# Reading the interface between a minibinder and an HNH endonuclease

The target is an HNH endonuclease from Streptomyces.

Target sequence: MPTAEYEYKAAHKRVVEAKGPASHKPCQFCGTFAAEWSYNHQDPAEVYRDGYLWSENTAYYMPLCKRDHRAYDRAFRQHGKPVLAAVADALTEAGQQRYDEEHREAVKALTLDRWRVRETGLGYLSPEESAAIAGGHR

Starting binder sequence: QPKSDWTEEEKLDKIDEALSIYSKKEKDTPKLRKFVARAIRMVLKGQADYEDFEEFVEELENFQ

The predicted pose of the binder on its target:
Amino acid sequence: MPTAEYEYKAAHKRVVEAKGPASHKPCQFCGTFAAEWSYNHQDPAEVYRDGYLWSENTAYYMPLCKRDHRAYDRAFRQHGKPVLAAVADALTEAGQQRYDEEHREAVKALTLDRWRVRETGLGYLSPEESAAIAGGHR
Amino acid sequence: QPKSDWTEEEKLDKIDEALSIYSKKEKDTPKLRKFVARAIRMVLKGQADYEDFEEFVEELENFQ
């Protein structure tokens, strides 16, 4: 019989074979680039052996960044499955706020460009912006 | 600007404290889950200082 460590690693390799590298995916919680395929602890047929816990079913693996994977796994190790839904909700909402903050300046810049066009009649507009200005007062 | 200067490890310690209390509740209601998730989010984002967190813990301990 192969060691539990071998089987654990083999399960993760099967996820990569089936779904591609996690690094090519957005983190399921926060939307940044993921780093790892992470077991979600929801498989009723999960395997626990010699300190390793894994699923043979690739559907129970989610792509996570290192930060979210660490937080999720730590919560599981300390408190078990019942807390994981609350943790997932918190990581998702924290990630959304971080994304909005990082892109704030881009949104602000676009808003200022639309203001400048209305005041001067010059500048660059998308087709949608041009149609919006022609159709109404702003 | 974060309200606190906690390291990532200190944030995880605060989250563990909140989750320890949460896991001991007899009923896991949608209201309780939302409150806990909000508390965790506030810690993660640096939107809670020591006083805010102590208030969260007290409210959580008294949560029905």

All structures here are modeled, and every effect on binding is a prediction drawn from them, not a measurement.

## Helix 1 and the scaffold around it

Round 1. If the binder takes on S to F at position 20, its engagement with the target will likely be severely impaired. In helix 1 of the binder, S20 only grazes target H79, and with phenylalanine there the complex cannot be modeled reliably. A large ring may simply not fit where serine does. The starting design remains the incumbent, the best so far and the basis for the next mutation.

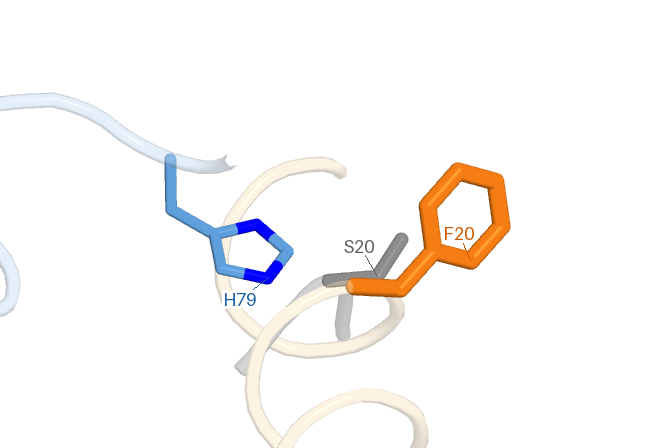
S to F at position 20 beside target H79, with the old side chain gray, the new one orange and target residues blue. Throughout, dashed lines are the polar contacts of just the one model drawn; some don't hold up in repeat predictions, and the text doesn't count them.

Round 2. The variant with L to H at position 12 is likely to bind far more avidly than the incumbent, and replaces it. L12, in helix 1, rests against target R70, A71 and R74; histidine keeps the latter two. Hydrogen bonds appear from binder D16 to target H79 and binder Q47 to target Q97, while salt bridges from binder E9 to target R70 and binder R41 to target E93 disappear. These scattered changes offer no clear cause for so large a gain.

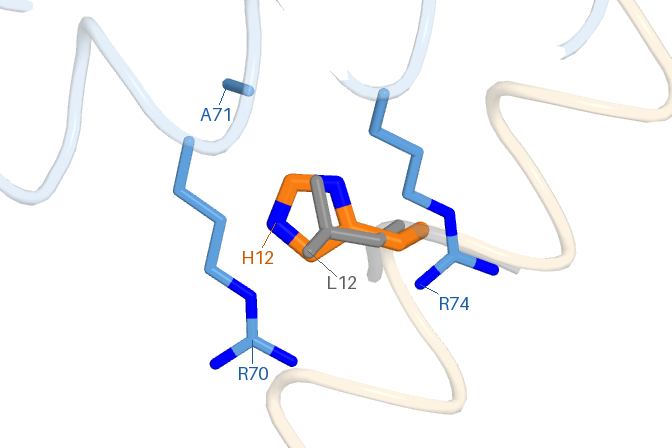
L to H at position 12, with target R70, A71 and R74.

Round 3. Binding is evaluated for V to A at position 57, which is predicted to hurt it badly. Neither side chain at this helix 3 site stays in contact with the target, and binder R41 even gains bonds to target E93 and Q97, so the interface does not explain the loss. Removing two methyl groups may loosen the binder's own fold. V57 stays.

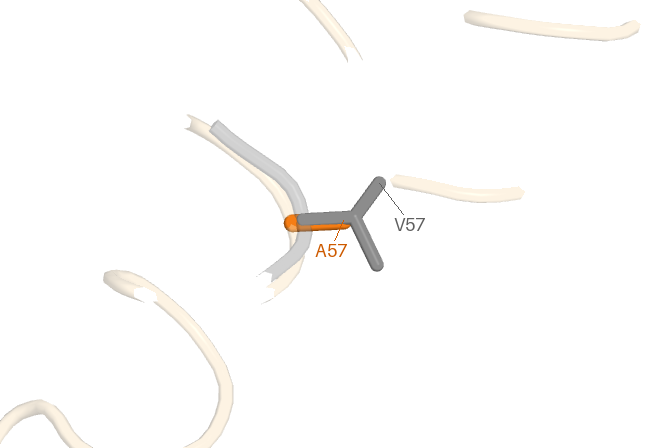
V to A at position 57, with no target residue near enough to draw.

Round 4. Once D to H at position 28 is introduced, the modeled interaction strengthens. This loop residue goes from brushing target P82 to lying against it, although binder D16 loses its hydrogen bond to target H79. A flat imidazole is plausibly a better neighbor for proline's nonpolar ring than a charged carboxylate. H28 joins H12 in the incumbent.

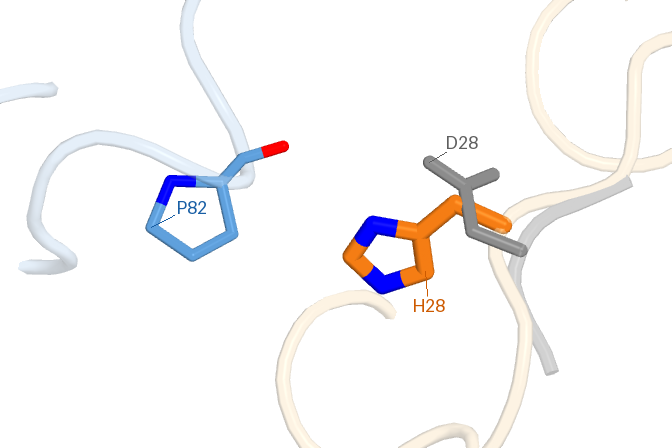
D to H at position 28, beside target P82.

Round 5. If the binder takes on H to L at position 12 and Y to E at position 50, its engagement will likely be preserved. Leucine regains target R70, both salt bridges lost in round 2 return, and binder L19 meets target A75. Position 50, in helix 3, has no lasting target contact either way. Undoing an earlier gain thus has no evident cost, though the second mutation clouds the comparison. The incumbent stands.

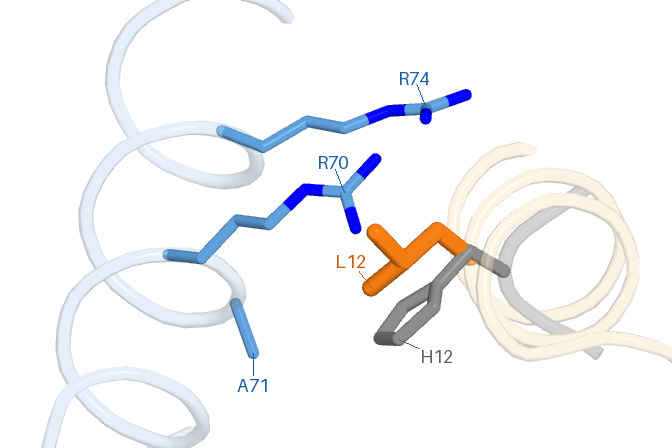
H to L at position 12, with target R70, A71 and R74.

## The middle of helix 1 and the end of helix 2

Round 6. The variant with D to Y at position 16 is likely to bind far less avidly than the incumbent. D16, in helix 1, forms a salt bridge with target R74, whereas the variant has no dependable placement on the target. Tyrosine removes the negative charge and adds bulk, and either could be responsible. D16 is retained.

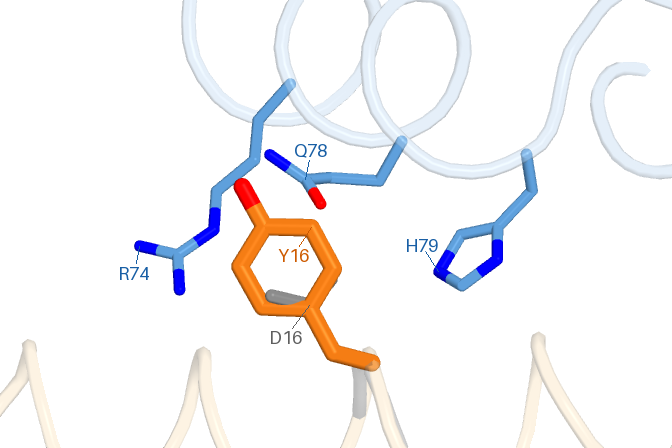
D to Y at position 16, laid onto the earlier design's pose, with target R74, Q78 and H79.

Round 7. Binding is evaluated for L to F at position 44, which is predicted neither to help nor to hurt. L44, in helix 2, skims target L91 and A94. Phenylalanine reaches further, pressing on target R67 and L91, with a backbone hydrogen bond to R67. Binder E8 and E9 gain salt bridges, but binder K45 loses its contacts with target Q97 and E101, and binder K11 approaches the similarly positive R67. Gains and costs may cancel, and L44 stays.

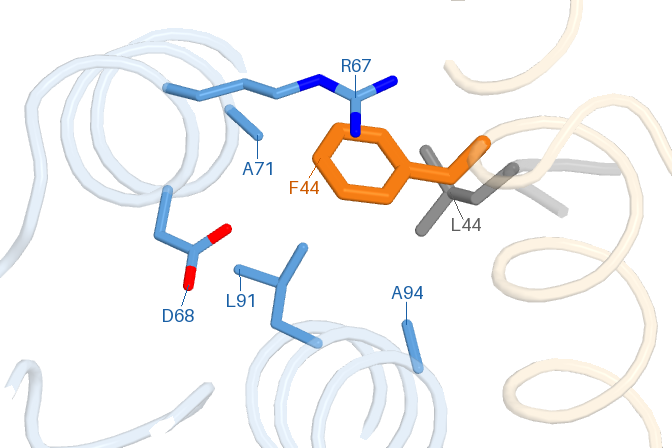
L to F at position 44, among target R67, D68, A71, L91 and A94.

Round 8. Once D to E at position 16 is introduced, the modeled interaction weakens sharply. Glutamate lies against target Q78 and hydrogen-bonds to H79, but no longer pairs with R74. Binder D13 also loses its bridge to R74, and binder H12 leaves target A71. Since the charge is unchanged, geometry seems to matter: one extra methylene can put a carboxylate out of register with its partner. The mutation is dropped.

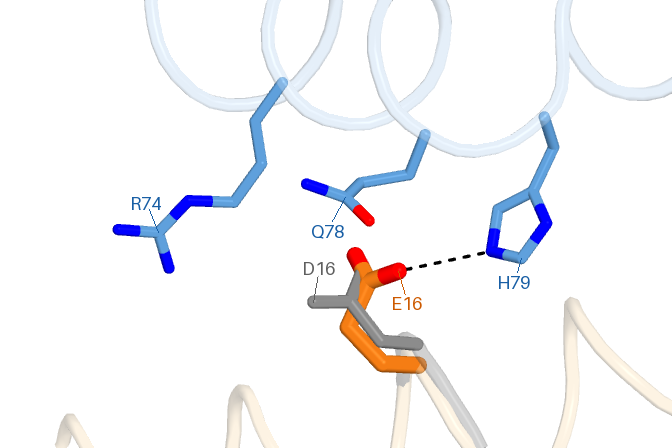
D to E at position 16, with target R74, Q78 and H79.

Round 9. If the binder takes on D to T at position 16 and Y to W at position 22, its engagement will likely be greatly impaired. In the incumbent, D16 pairs with target R74 while Y22, further along helix 1, covers target V83 and A86. The variant yields no trustworthy complex. Losing aspartate is a reasonable suspect after rounds 6 and 8, but the larger tryptophan could contribute too. Neither is kept.

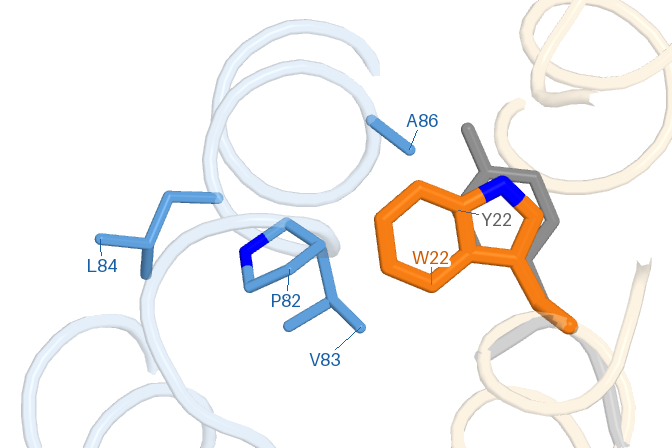
Y to W at position 22, laid onto the earlier design's pose, with target P82, V83, L84 and A86.

Round 10. The variant with D to E at position 16 and K to D at position 45 is likely to bind far less avidly than the incumbent, and is set aside. E16 again trades target R74 for Q78 and H79. K45, in helix 2, lies along target A94, Q97 and R98 and pairs with E101; the short, negative aspartate loses that bridge and only grazes A94 and Q97. Because E16 alone is very damaging, the share due to D45 is unknown.

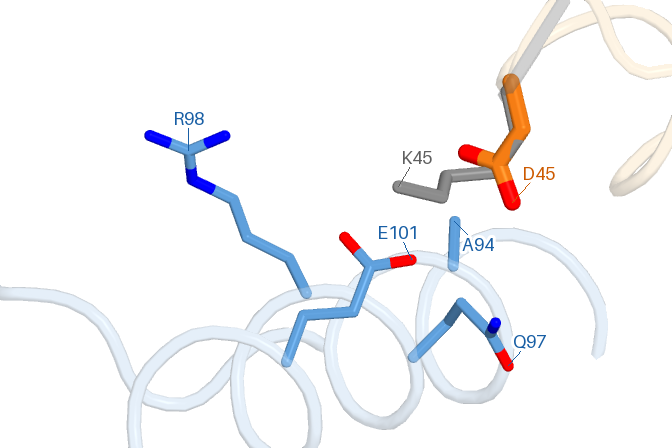
K to D at position 45, with target A94, Q97, R98 and E101.

Round 11. Binding is evaluated for A to L at position 18 together with K to L at position 45, and the pair is predicted to help. Position 18, in helix 1, makes no sustained target contact before or after. L45 gives up the bridge to target E101 but still lies against A94, Q97 and R98, and binder R41 regains its bridge to target E93. Leucine could improve internal packing at 18 or suit the surface at 45, and neither can be credited alone. Both enter the incumbent.

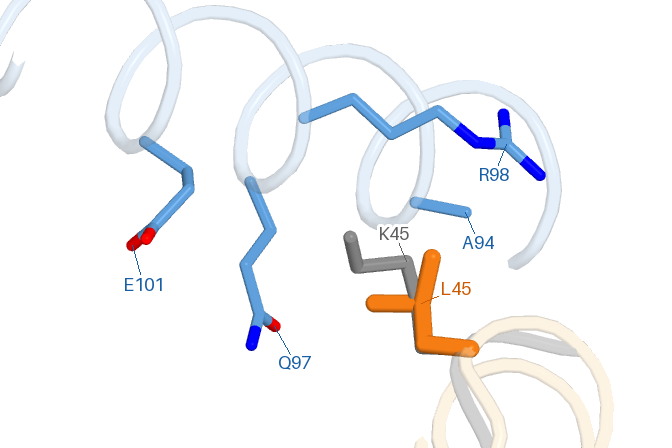
K to L at position 45, with target A94, Q97, R98 and E101.

## Along helix 2

Round 12. Once L to N at position 45 is introduced, the modeled interaction persists essentially unaltered. Asparagine still touches target A94 and hydrogen-bonds to its backbone, as well as to Q97 and R98. Binder L44 settles against A94, while binder R41 loses its bridge to target E93. Polar bonds can apparently stand in for leucine's nonpolar contact here. The incumbent keeps L45.

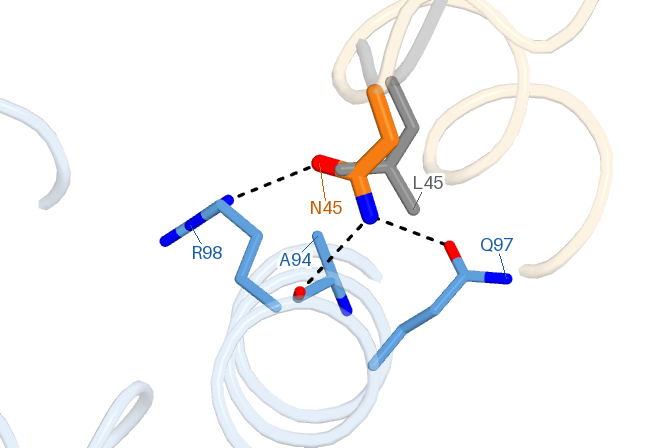
L to N at position 45, with target A94, Q97 and R98.

Round 13. If the binder takes on A to V at position 37, its engagement will likely be preserved. A37 sits against target D89 and A90, and valine extends that contact to A86. Binder R33 loses its own contact with A86, while binder L44 gains one with target A94. There seems to be room for a branched side chain, but it may partly just take over a neighbor's job. A37 stays.

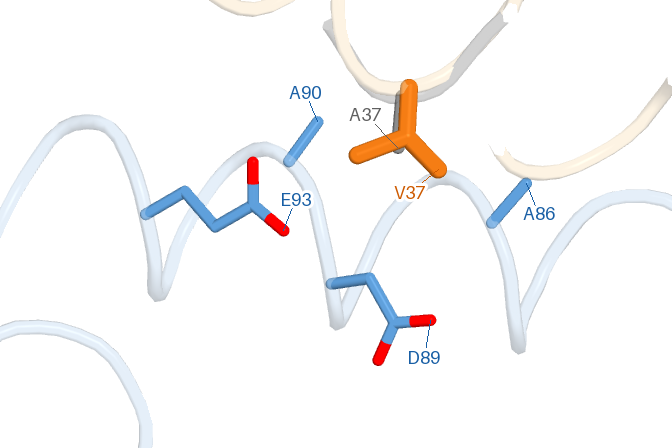
A to V at position 37, with target A86, D89, A90 and E93.

Round 14. The variant with L to W at position 44 is likely to bind about as well as the incumbent. Where leucine skims target A90, L91 and A94, tryptophan leans on R67, A71 and L91, with a backbone hydrogen bond to R67. Binder D16 gains a backbone hydrogen bond to target H79. As with phenylalanine, R67 pairs with binder E8 but comes close to binder K11, whose repulsion may offset the added contact. L44 is retained.

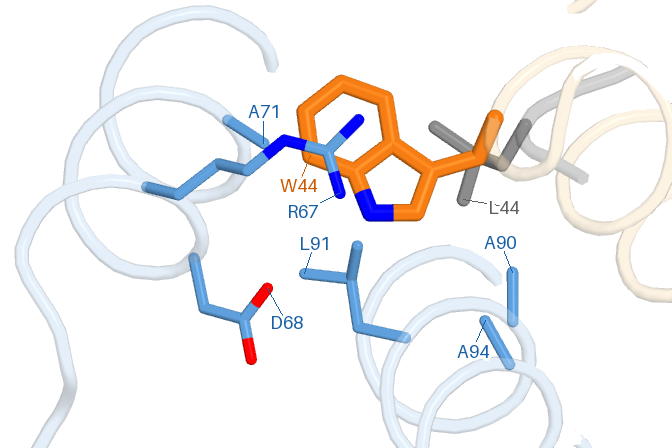
L to W at position 44, among target R67, D68, A71, A90, L91 and A94.

Round 15. Binding is evaluated for R to K at position 38, which is predicted to make little difference. Both side chains are positive and make only glancing contact with target E93. A conservative swap at the rim of an interface presumably has little to disturb. R38 stays.

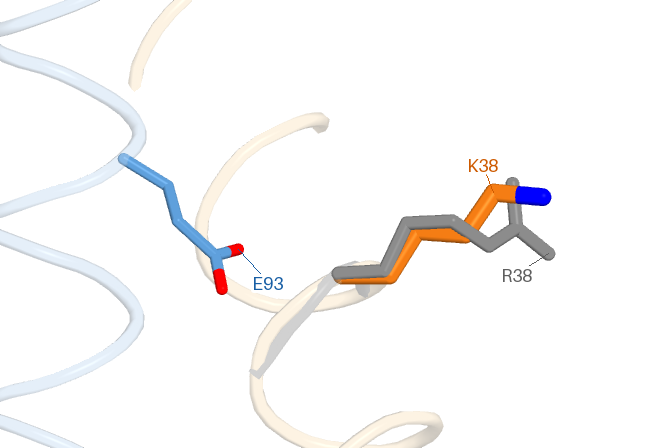
R to K at position 38, near target E93.

Round 16. Once S to F at position 23 and R to N at position 41 are introduced, the modeled interaction weakens drastically. S23, in helix 1, lightly touches target H79 and V83. R41 stretches over target E93 and A94, with a salt bridge to E93 and a hydrogen bond to Q97. No reliable bound arrangement emerges for the variant. Crowding by phenylalanine, asparagine's lack of reach and charge, or both could be at fault. Neither is carried forward.

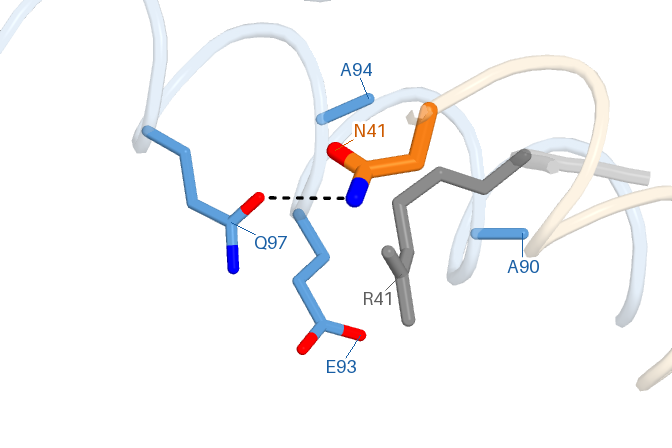
R to N at position 41, with target A90, E93, A94 and Q97.

## Helix 1 around target R74

Round 17. If the binder takes on D to W at position 13, its engagement will likely be preserved. The salt bridge from D13 to target R74 gives way to a faint touch from tryptophan, and binder D16 gains a backbone hydrogen bond to target H79. This bridge appears dispensable, perhaps because binder E9 and D16 also pair with the same arginine. The incumbent keeps D13.

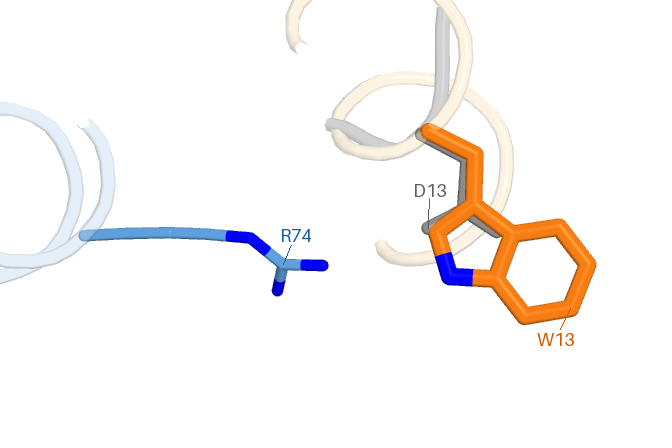
D to W at position 13, beside target R74.

Round 18. The variant with H to L at position 12, this time alone, is likely to bind about as well as the incumbent. Leucine adds target R70 to the contacts with A71 and R74, and binder D16, L19 and L44 pick up contacts with target H79, A75 and A94, respectively. The result agrees with round 5 and suggests that histidine's large advantage in round 2 depends on the surrounding sequence. H12 stays.

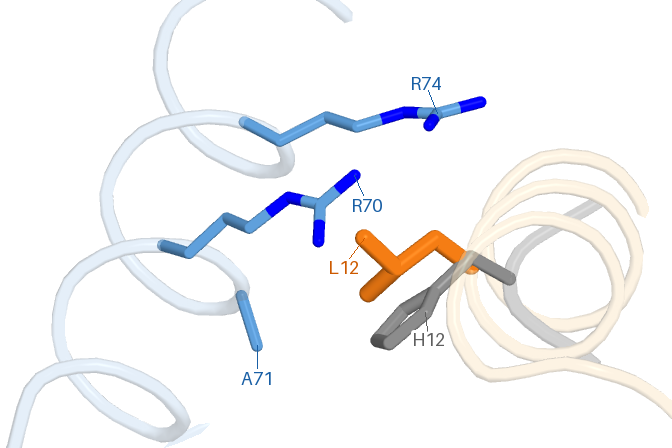
H to L at position 12, with target R70, A71 and R74.

Round 19. Binding is evaluated for E to I at position 9, which is predicted neither to help nor to hurt. E9 forms a salt bridge with target R74, while isoleucine has no persistent partner on the target. As at position 13, the remaining acidic residues may be enough to satisfy the arginine. E9 is retained.

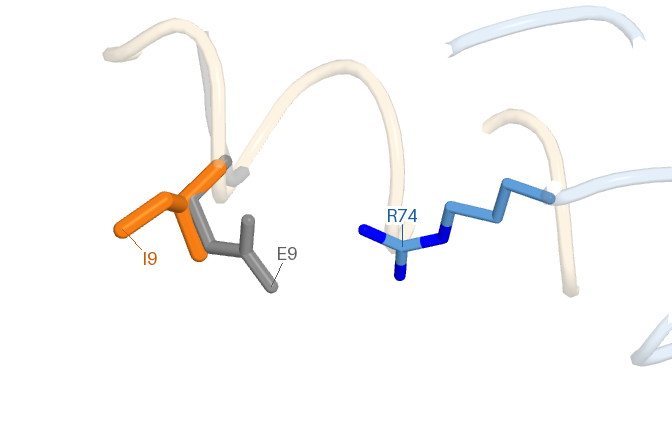
E to I at position 9, near target R74.

## The interface as a whole

The best design is the incumbent from round 11, predicted to bind far better than the start and modeled with a confident interface. It carries L to H at position 12, A to L at position 18, D to H at position 28 and K to L at position 45.

Final binder sequence: QPKSDWTEEEKHDKIDELLSIYSKKEKHTPKLRKFVARAIRMVLLGQADYEDFEEFVEELENFQ

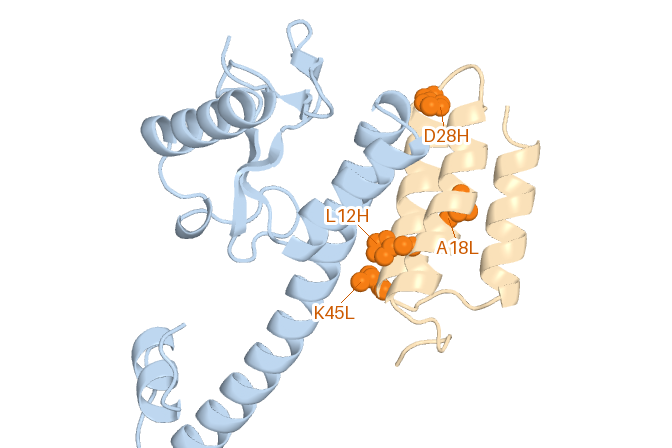
The whole final complex, with the target pale blue, the binder pale orange and side chains that differ from the start as orange spheres.

The predictions most clearly favor aspartate at binder position 16, where it pairs with target R74 and hydrogen-bonds to H79. Even glutamate is a poor substitute. Binder E9 and D13 also pair with R74, but each can be replaced singly. Histidine is favored over aspartate at 28, against target P82. At 12, against target A71 and R74, histidine and leucine do about equally well in the later designs.

Binder L19, Y22, A37 and I40 cover a largely nonpolar target patch that includes V83, A86, V87 and A90, while the long, positive R33 and R41 meet target D89 and E93. These roles rest mainly on modeled contacts, since only position 37 is varied alone, and it accepts valine as well as alanine. Position 45, facing target A94, Q97 and R98, takes either leucine or a hydrogen-bonding asparagine, and larger rings at 44 add contact without predicted benefit.

The predictions argue against replacing D16, putting a bulky ring at 20, or trimming V57 to alanine even though it lies away from the target. Tryptophan at 22, phenylalanine at 23, asparagine at 41 and aspartate at 45 also call for caution, although each appears only alongside another mutation and cannot be blamed alone.